Scientist: The starting design is a 66-residue minibinder against the DNA mismatch repair protein MutT from Rhodobacterales.

The target sequence is: MGQRPCRSPRKRSRRCACPRRDGPFQAMTSSAQSPAIDKACPVVLHSPQGKCEILAFCHPLAGHQFVKGTVEAGETPAAAALRELYEEAGITAQTITTMLGSSNAIQSGERWHFFVVQTDPLPDSWQHQCADDGGQLFGFFWHPVRQPLPDSFEHRFHKALHFIRAQLDLLPVPKSAMQHK

The binder starts as: NEERRRLLRASYRYYLENLQSNRAKVARVRRAAGGNPSDEDREKLIDYLENIAWKSKQLEKIAAEL

The two are predicted to dock like this:
Amino acid sequence: MGQRPCRSPRKRSRRCACPRRDGPFQAMTSSAQSPAIDKACPVVLHSPQGKCEILAFCHPLAGHQFVKGTVEAGETPAAAALRELYEEAGITAQTITTMLGSSNAIQSGERWHFFVVQTDPLPDSWQHQCADDGGQLFGFFWHPVRQPLPDSFEHRFHKALHFIRAQLDLLPVPKSAMQHK
Amino acid sequence: NEERRRLLRASYRYYLENLQSNRAKVARVRRAAGGNPSDEDREKLIDYLENIAWKSKQLEKIAAEL
Repeated sequence: MGQRPCRSPRKRSRRCACPRRDGPFQAMTSSAQSPAIDKACPVVLHSPQGKCEILAFCHPLAGHQFVKGTVEAGETPAAAALRELYEEAGITAQTITTMLGSSNAIQSGERWHFFVVQTDPLPDSWQHQCADDGGQLFGFFWHPVRQPLPDSFEHRFHKALHFIRAQLDLLPVPKSAMQHK
Repeated sequence: NEERRRLLRASYRYYLENLQSNRAKVARVRRAAGGNPSDEDREKLIDYLENIAWKSKQLEKIAAEL
């Protein structure tokens, strides 16, 4: 057997989490500002034929997602982004090339931190078998950054892509790339 | 086939449980606000309701395939 099962980190994100039992209400915590839960999103890009695409995947139970996860205690958002990419996709990033920024507009109660990460070249698509959830096959694929996401992605990922696209538009264009206009 | 239907049933249960969790969050915000939701409460409610609607759509799609 040459395949290693994929291990999906189950505790990393509340997006897939079991319902939490809310404790007995003190009833009086309404309107208090809650600390945001920090999420880190490693943004993996490639540009086949000059068209920028972002790495995404299909979880067979939870649908289409970007790689992301909760920043743990004592961990920086940058470190969490690299850890989540390794845990969810088995990819070791070479470096973080850009901090795209952070947003509170992705999911209520959460602050998402986005980092462009450099990886070794990756295939156009592939499957990764994970032992978690009974041996599920996660399908990795690329989505064009300038195209809307299909409805198979939850709304938070539509908001995430909107933010990513907007921040990529703010990055400076290298001078050498401009000489072919 | 049986593996496809097994995954569809598991996915249905996953979305149903998450939808019910979001409904509980809506109820908690409304109860705590007591009829006077803050702007933050209103944004939470909109977000939870959007997620409920989206998950309801996924449940309909899965049921049509079962």

How does it sit?

Colleague: The complexes are computer models, so every structure and binding outcome here is a prediction, not a measurement. On the binder's first helix, Ser11 and Tyr15 pack against the target's Leu61 and Ala62, respectively, and hydrogen-bond to their backbone. Tyr14 also rests on Ala62.

On the second helix, Trp54 lies against the target's Phe153, Glu154 and His155, hydrogen-bonding to the backbone of Asp151 and Phe153. Asp47 meets the target's Ser108. Salt bridges link the binder's Asp47 and Glu50 to Lys159, Lys55 to Glu154, and Lys57 and Lys61 to Asp151.

Scientist: With that as the baseline, what about leucines in place of the binder's Asp47 and Asn51?

Colleague: The pair is predicted to weaken binding greatly, leaving no reliable pose. Leucine cannot reproduce Asp47's hydrogen bond to the target's Ser108 backbone or its salt bridge to Lys159, while Asn51 only grazes Glu154. Losing the aspartate is a plausible cause, but the mutations come together.

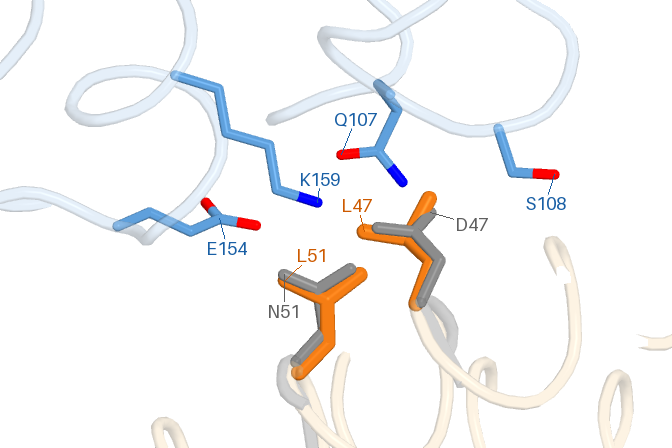
Leucines in place of Asp47 and Asn51 near Ser108, Glu154 and Lys159, with old side chains gray, new ones orange and target residues blue. Each close-up shows one of several predicted models, with close polar atoms joined by dashes; the description keeps to bonds found in a majority of the models.

Scientist: And glutamate in place of Arg31?

Colleague: That is predicted to be harmless. Neither side chain at this first-helix position holds a steady contact with the target, which may be why reversing the charge matters little, although the pose shifts.

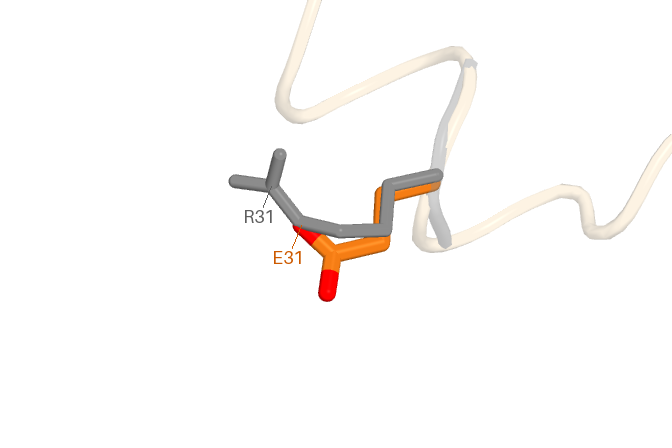
Glutamate in place of Arg31, with no target residue close enough to draw.

Scientist: Suppose lysine goes in place of Glu17, and threonine in place of Trp54.

Colleague: Together they are expected to hurt. Position 17 has no lasting contact either way. The binder sits differently, with Thr54 against the target's Pro48 and hydrogen-bonded to Gln49, instead of on the loop around Phe153. Losing the large ring may release that loop, though this step cannot separate the mutations.

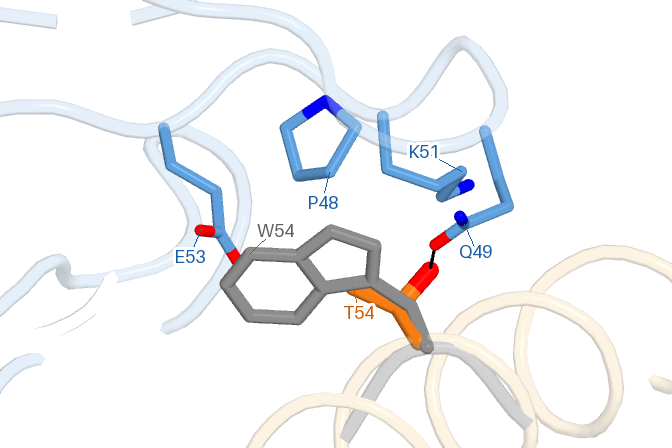
Threonine in place of Trp54, with the target's Pro48 and Gln49.

Scientist: What about serine in place of Trp54, alone?

Colleague: It is predicted to destabilize the complex severely, and no convincing pose emerges. Tryptophan offers both a broad packing surface and a ring NH that can donate a hydrogen bond. Serine is presumably too small to cover the target's Phe153 to His155 stretch or reach its backbone.

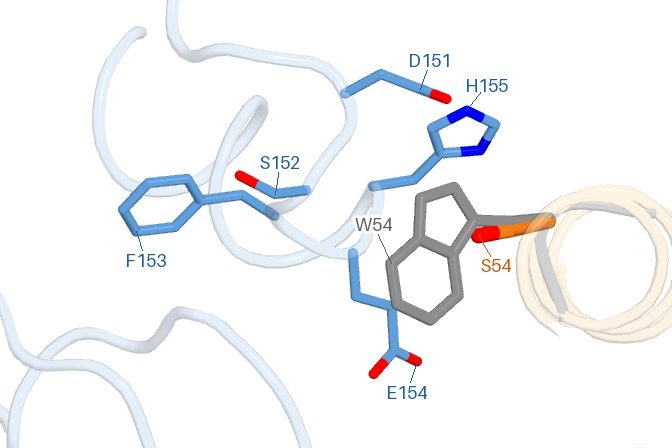
Serine in place of Trp54, beside target residues Asp151 through His155.

Scientist: How does phenylalanine in place of Leu7 fare?

Colleague: It is expected to hurt badly. Leu7, on the first helix, only brushes the target's Leu61, yet the variant has no dependable pose. A rigid ring might crowd this edge, but so light a contact hardly explains the result.

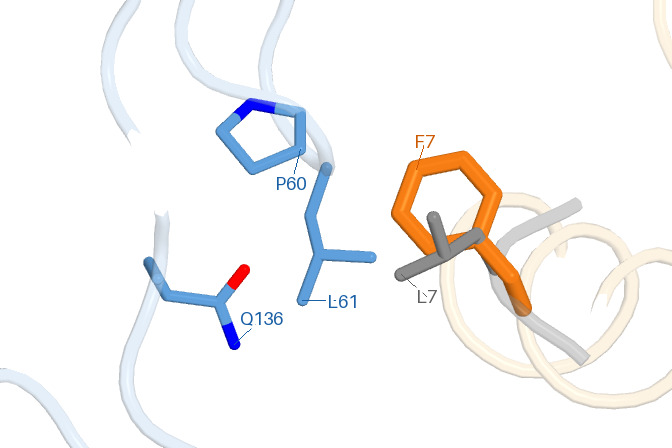
Phenylalanine in place of Leu7, near the target's Pro60, Leu61 and Gln136.

Scientist: And glutamine in place of Asn51?

Colleague: Predicted binding is essentially unchanged. The longer side chain keeps its amide and still skims the target's Glu154, now also Gln107, without gaining a firm contact. The baseline keeps asparagine.

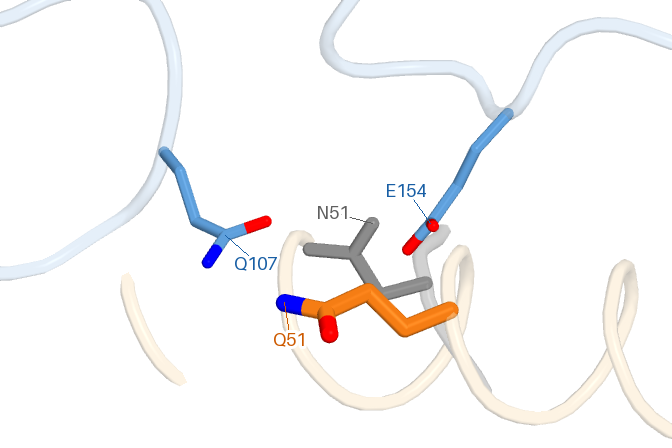
Glutamine in place of Asn51, near the target's Gln107 and Glu154.

Scientist: What about asparagine in place of Gln58?

Colleague: That is predicted to be very harmful, with no credible pose. Gln58, on the second helix, makes only slight contact with the target's Asp151. Asparagine has the same amide on a chain one carbon shorter, so reach may matter.

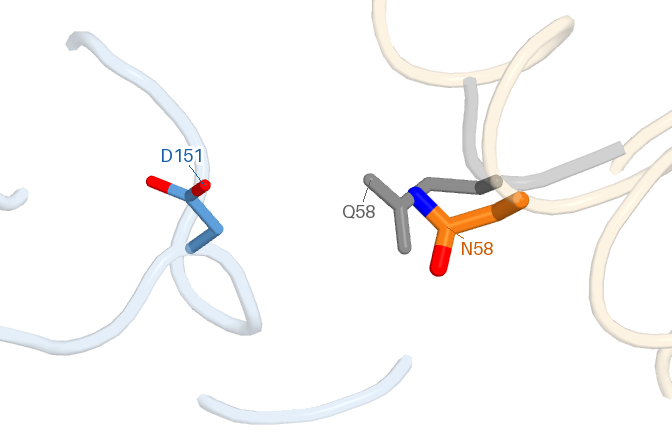
Asparagine in place of Gln58, beside the target's Asp151.

Scientist: Then leucine in place of Gln58?

Colleague: This too is predicted to weaken binding sharply, and the placement is again uncertain. Leucine has similar bulk but no polar tip to offer the carboxylate of the target's Asp151.

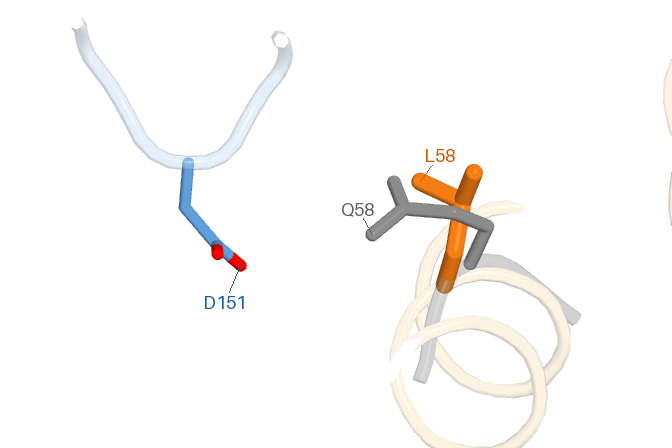
Leucine in place of Gln58, beside the target's Asp151.

Scientist: What does tryptophan in place of Ala10 do?

Colleague: It is expected to hurt a great deal. Ala10's methyl group just reaches the target's Leu61, and with tryptophan no trustworthy pose remains. Possibly the ring cannot fit where the first helix approaches that loop.

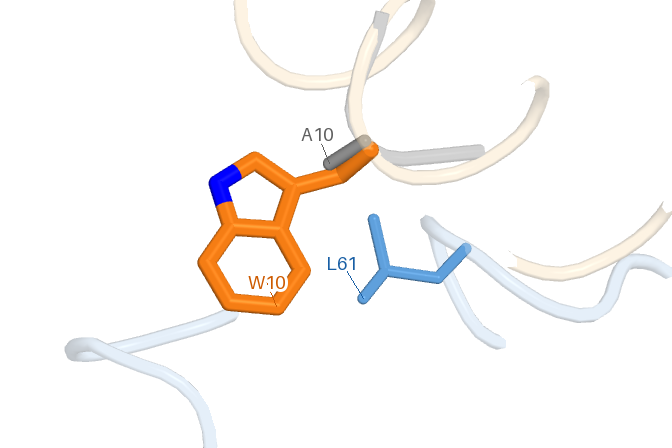
Tryptophan in place of Ala10, next to the target's Leu61.

Scientist: And isoleucine in place of Gln58?

Colleague: That is predicted to destabilize the complex, though less than asparagine or leucine. The binder adopts another pose, with Ile58 on the target's Leu61 and Ala62 instead of near Asp151. All three replacements suggest that the original arrangement needs both glutamine's length and its polarity.

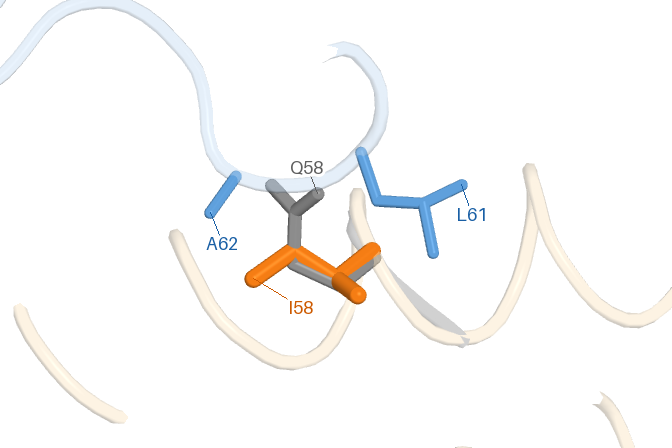
Isoleucine in place of Gln58, with the target's Leu61 and Ala62.

Scientist: What happens with histidine in place of Glu50?

Colleague: The mutation is expected neither to help nor to hurt. The pose shifts, and the salt bridge to the target's Lys159 gives way to packing against His155. One contact may offset the other, and the baseline stays.

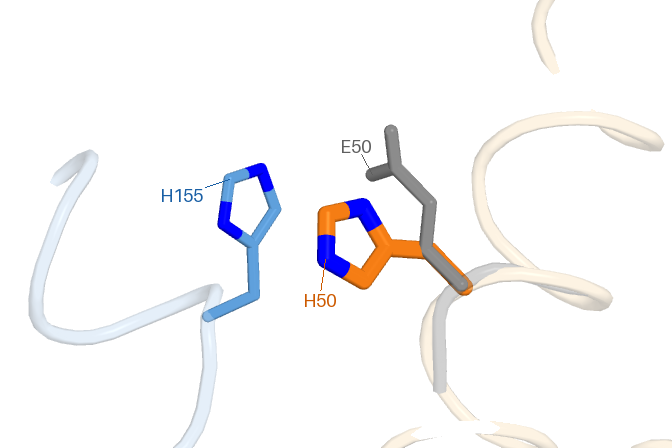
Histidine in place of Glu50, beside the target's His155.

Scientist: How about phenylalanine in place of Tyr14, with isoleucine in place of Arg28?

Colleague: The combination is predicted to be highly harmful. Phe14 still rests on the target's Ala62, and position 28 has no steady target contact before or after. In the shifted pose, the binder's Tyr15 even gains a hydrogen bond to the Gly63 backbone, and Asp47 gains one to Ser108. The contacts do not explain this outcome or single out either mutation.

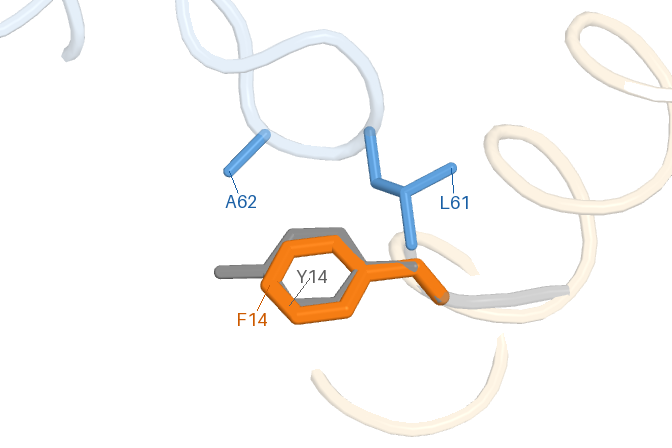
Phenylalanine in place of Tyr14, near the target's Leu61 and Ala62.

Scientist: And histidine in place of Tyr15, with arginine in place of Lys57?

Colleague: These are predicted to strengthen binding, and both enter the baseline. His15 still packs on the target's Ala62, but its backbone hydrogen bond moves from Ala62 to Leu61, and the binder's Tyr14 now also packs on Leu61. Arg57 retains the salt bridge to Asp151. The smaller ring may fit the loop better, or arginine's broad charged group may suit the carboxylate; neither can take sole credit.

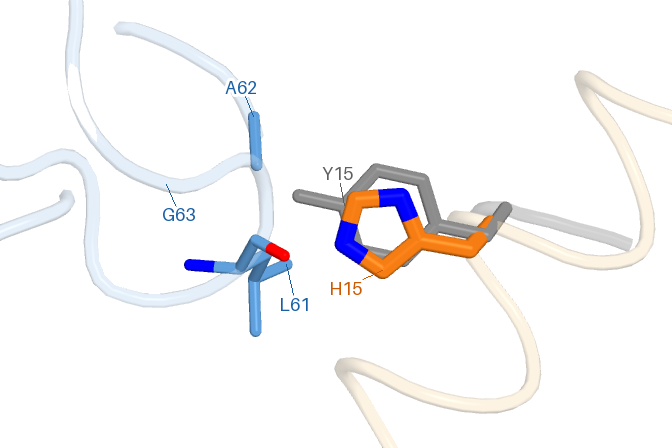
Histidine in place of Tyr15, with the target's Leu61, Ala62 and Gly63.

Scientist: From there, what about aspartate in place of Glu43?

Colleague: It is predicted to be harmless, but brings no gain and is not kept. Both acidic side chains on the second helix merely graze the target's Ser108, so shortening probably costs little.

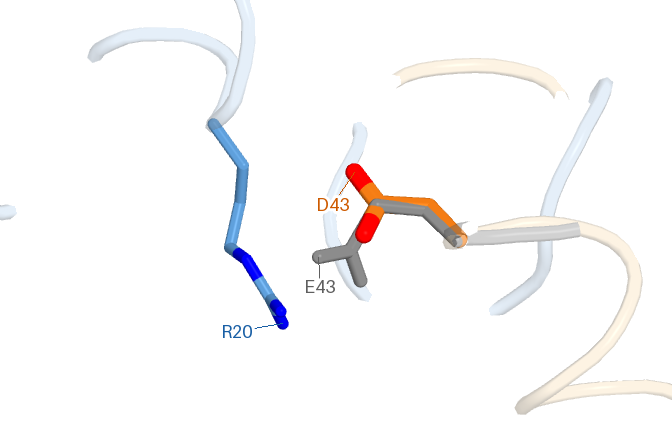
Aspartate in place of Glu43, with the target's Arg20.

Scientist: Suppose isoleucine goes in place of Tyr14, and phenylalanine in place of Trp54.

Colleague: That is predicted to destabilize the complex greatly, leaving no clear pose. Isoleucine removes the ring lying on the target's Leu61 and Ala62. Phenylalanine stays aromatic but cannot make Trp54's hydrogen bonds to the Asp151 and Phe153 backbone. Either loss could be responsible.

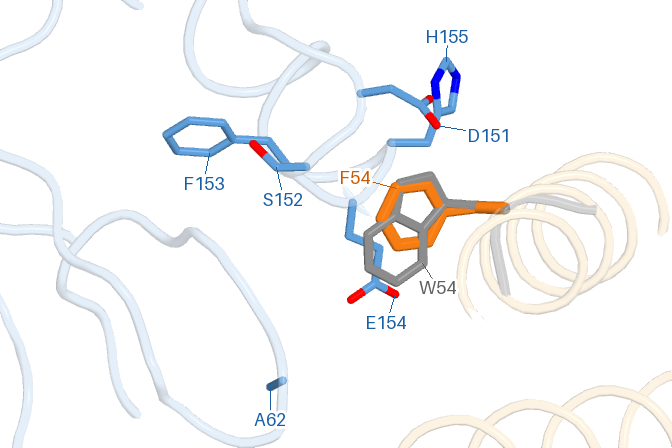
Phenylalanine in place of Trp54, with the target's Ala62 and Asp151 through His155.

Scientist: What about asparagine in place of Lys55?

Colleague: This is expected to help, and it joins the baseline. The salt bridge to the target's Glu154 disappears, and Asn55 makes no steady contact, so the contacts alone do not explain the gain. Exposed salt bridges can be worth little, since pairing costs both partners water and freedom of movement.

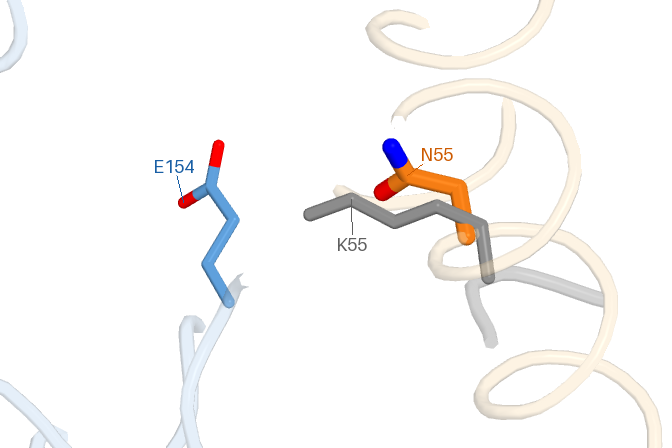
Asparagine in place of Lys55, near the target's Glu154.

Scientist: And histidine in place of Tyr14, with phenylalanine in place of Tyr48?

Colleague: Together they leave predicted binding about the same, so neither is kept. His14 packs on the target's Leu61 and Ala62, where this baseline's tyrosine reaches only Ala62. Phe48 brushes Ser108, whereas Tyr48 has no steady contact. A polar ring may suffice at position 14.

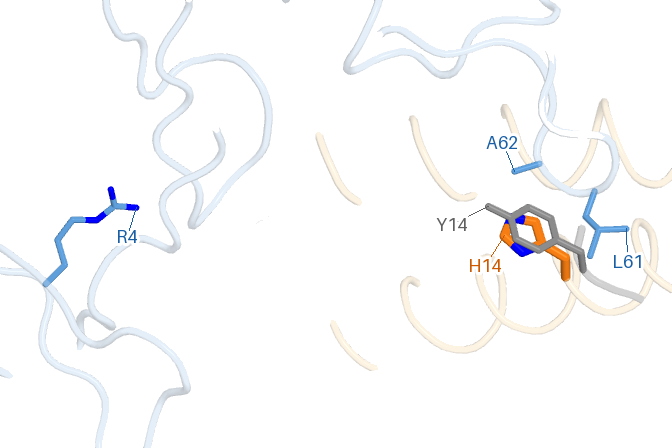
Histidine in place of Tyr14, with the target's Arg4, Leu61 and Ala62.

Scientist: Which design comes out best overall?

Colleague: The one with histidine in place of Tyr15, asparagine in place of Lys55 and arginine in place of Lys57. It is predicted to bind far more strongly than the start, with a confidently modeled interface.

Its sequence is: NEERRRLLRASYRYHLENLQSNRAKVARVRRAAGGNPSDEDREKLIDYLENIAWNSRQLEKIAAEL

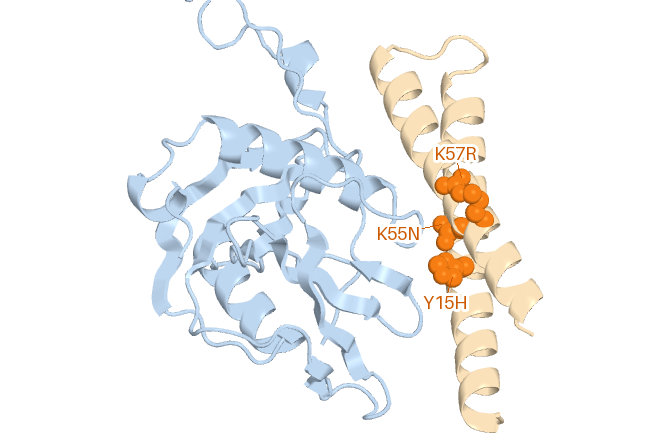
The whole final complex, with the target pale blue, the binder pale orange and side chains that differ from the start as orange spheres.

Scientist: So what does this target want from a binder?

Colleague: The predictions favor tryptophan at binder position 54, packing on the target's Phe153 and Glu154 and hydrogen-bonding to that loop's backbone. Beside it, the target's Asp151 takes salt bridges from Arg57 and Lys61 and, in the final model, a hydrogen bond from Gln58. The binder's Asp47 ties Ser108 and Lys159 together, while position 50 accepts glutamate or histidine near His155.

Against the target's Leu61 and Ala62, they favor small Ala10, hydrogen-bonding Ser11 and His15, and a polar ring at 14, though the evidence for 14, 15, 47 and 57 comes from paired mutations, and positions 11 and 61 are untested. At 55, neutral asparagine is preferred to lysine despite the lost salt bridge.

They argue against larger rings at 7 and 10, against shrinking Trp54, and against a shorter or nonpolar side chain at 58. Even a position with only a light contact can tolerate very little change.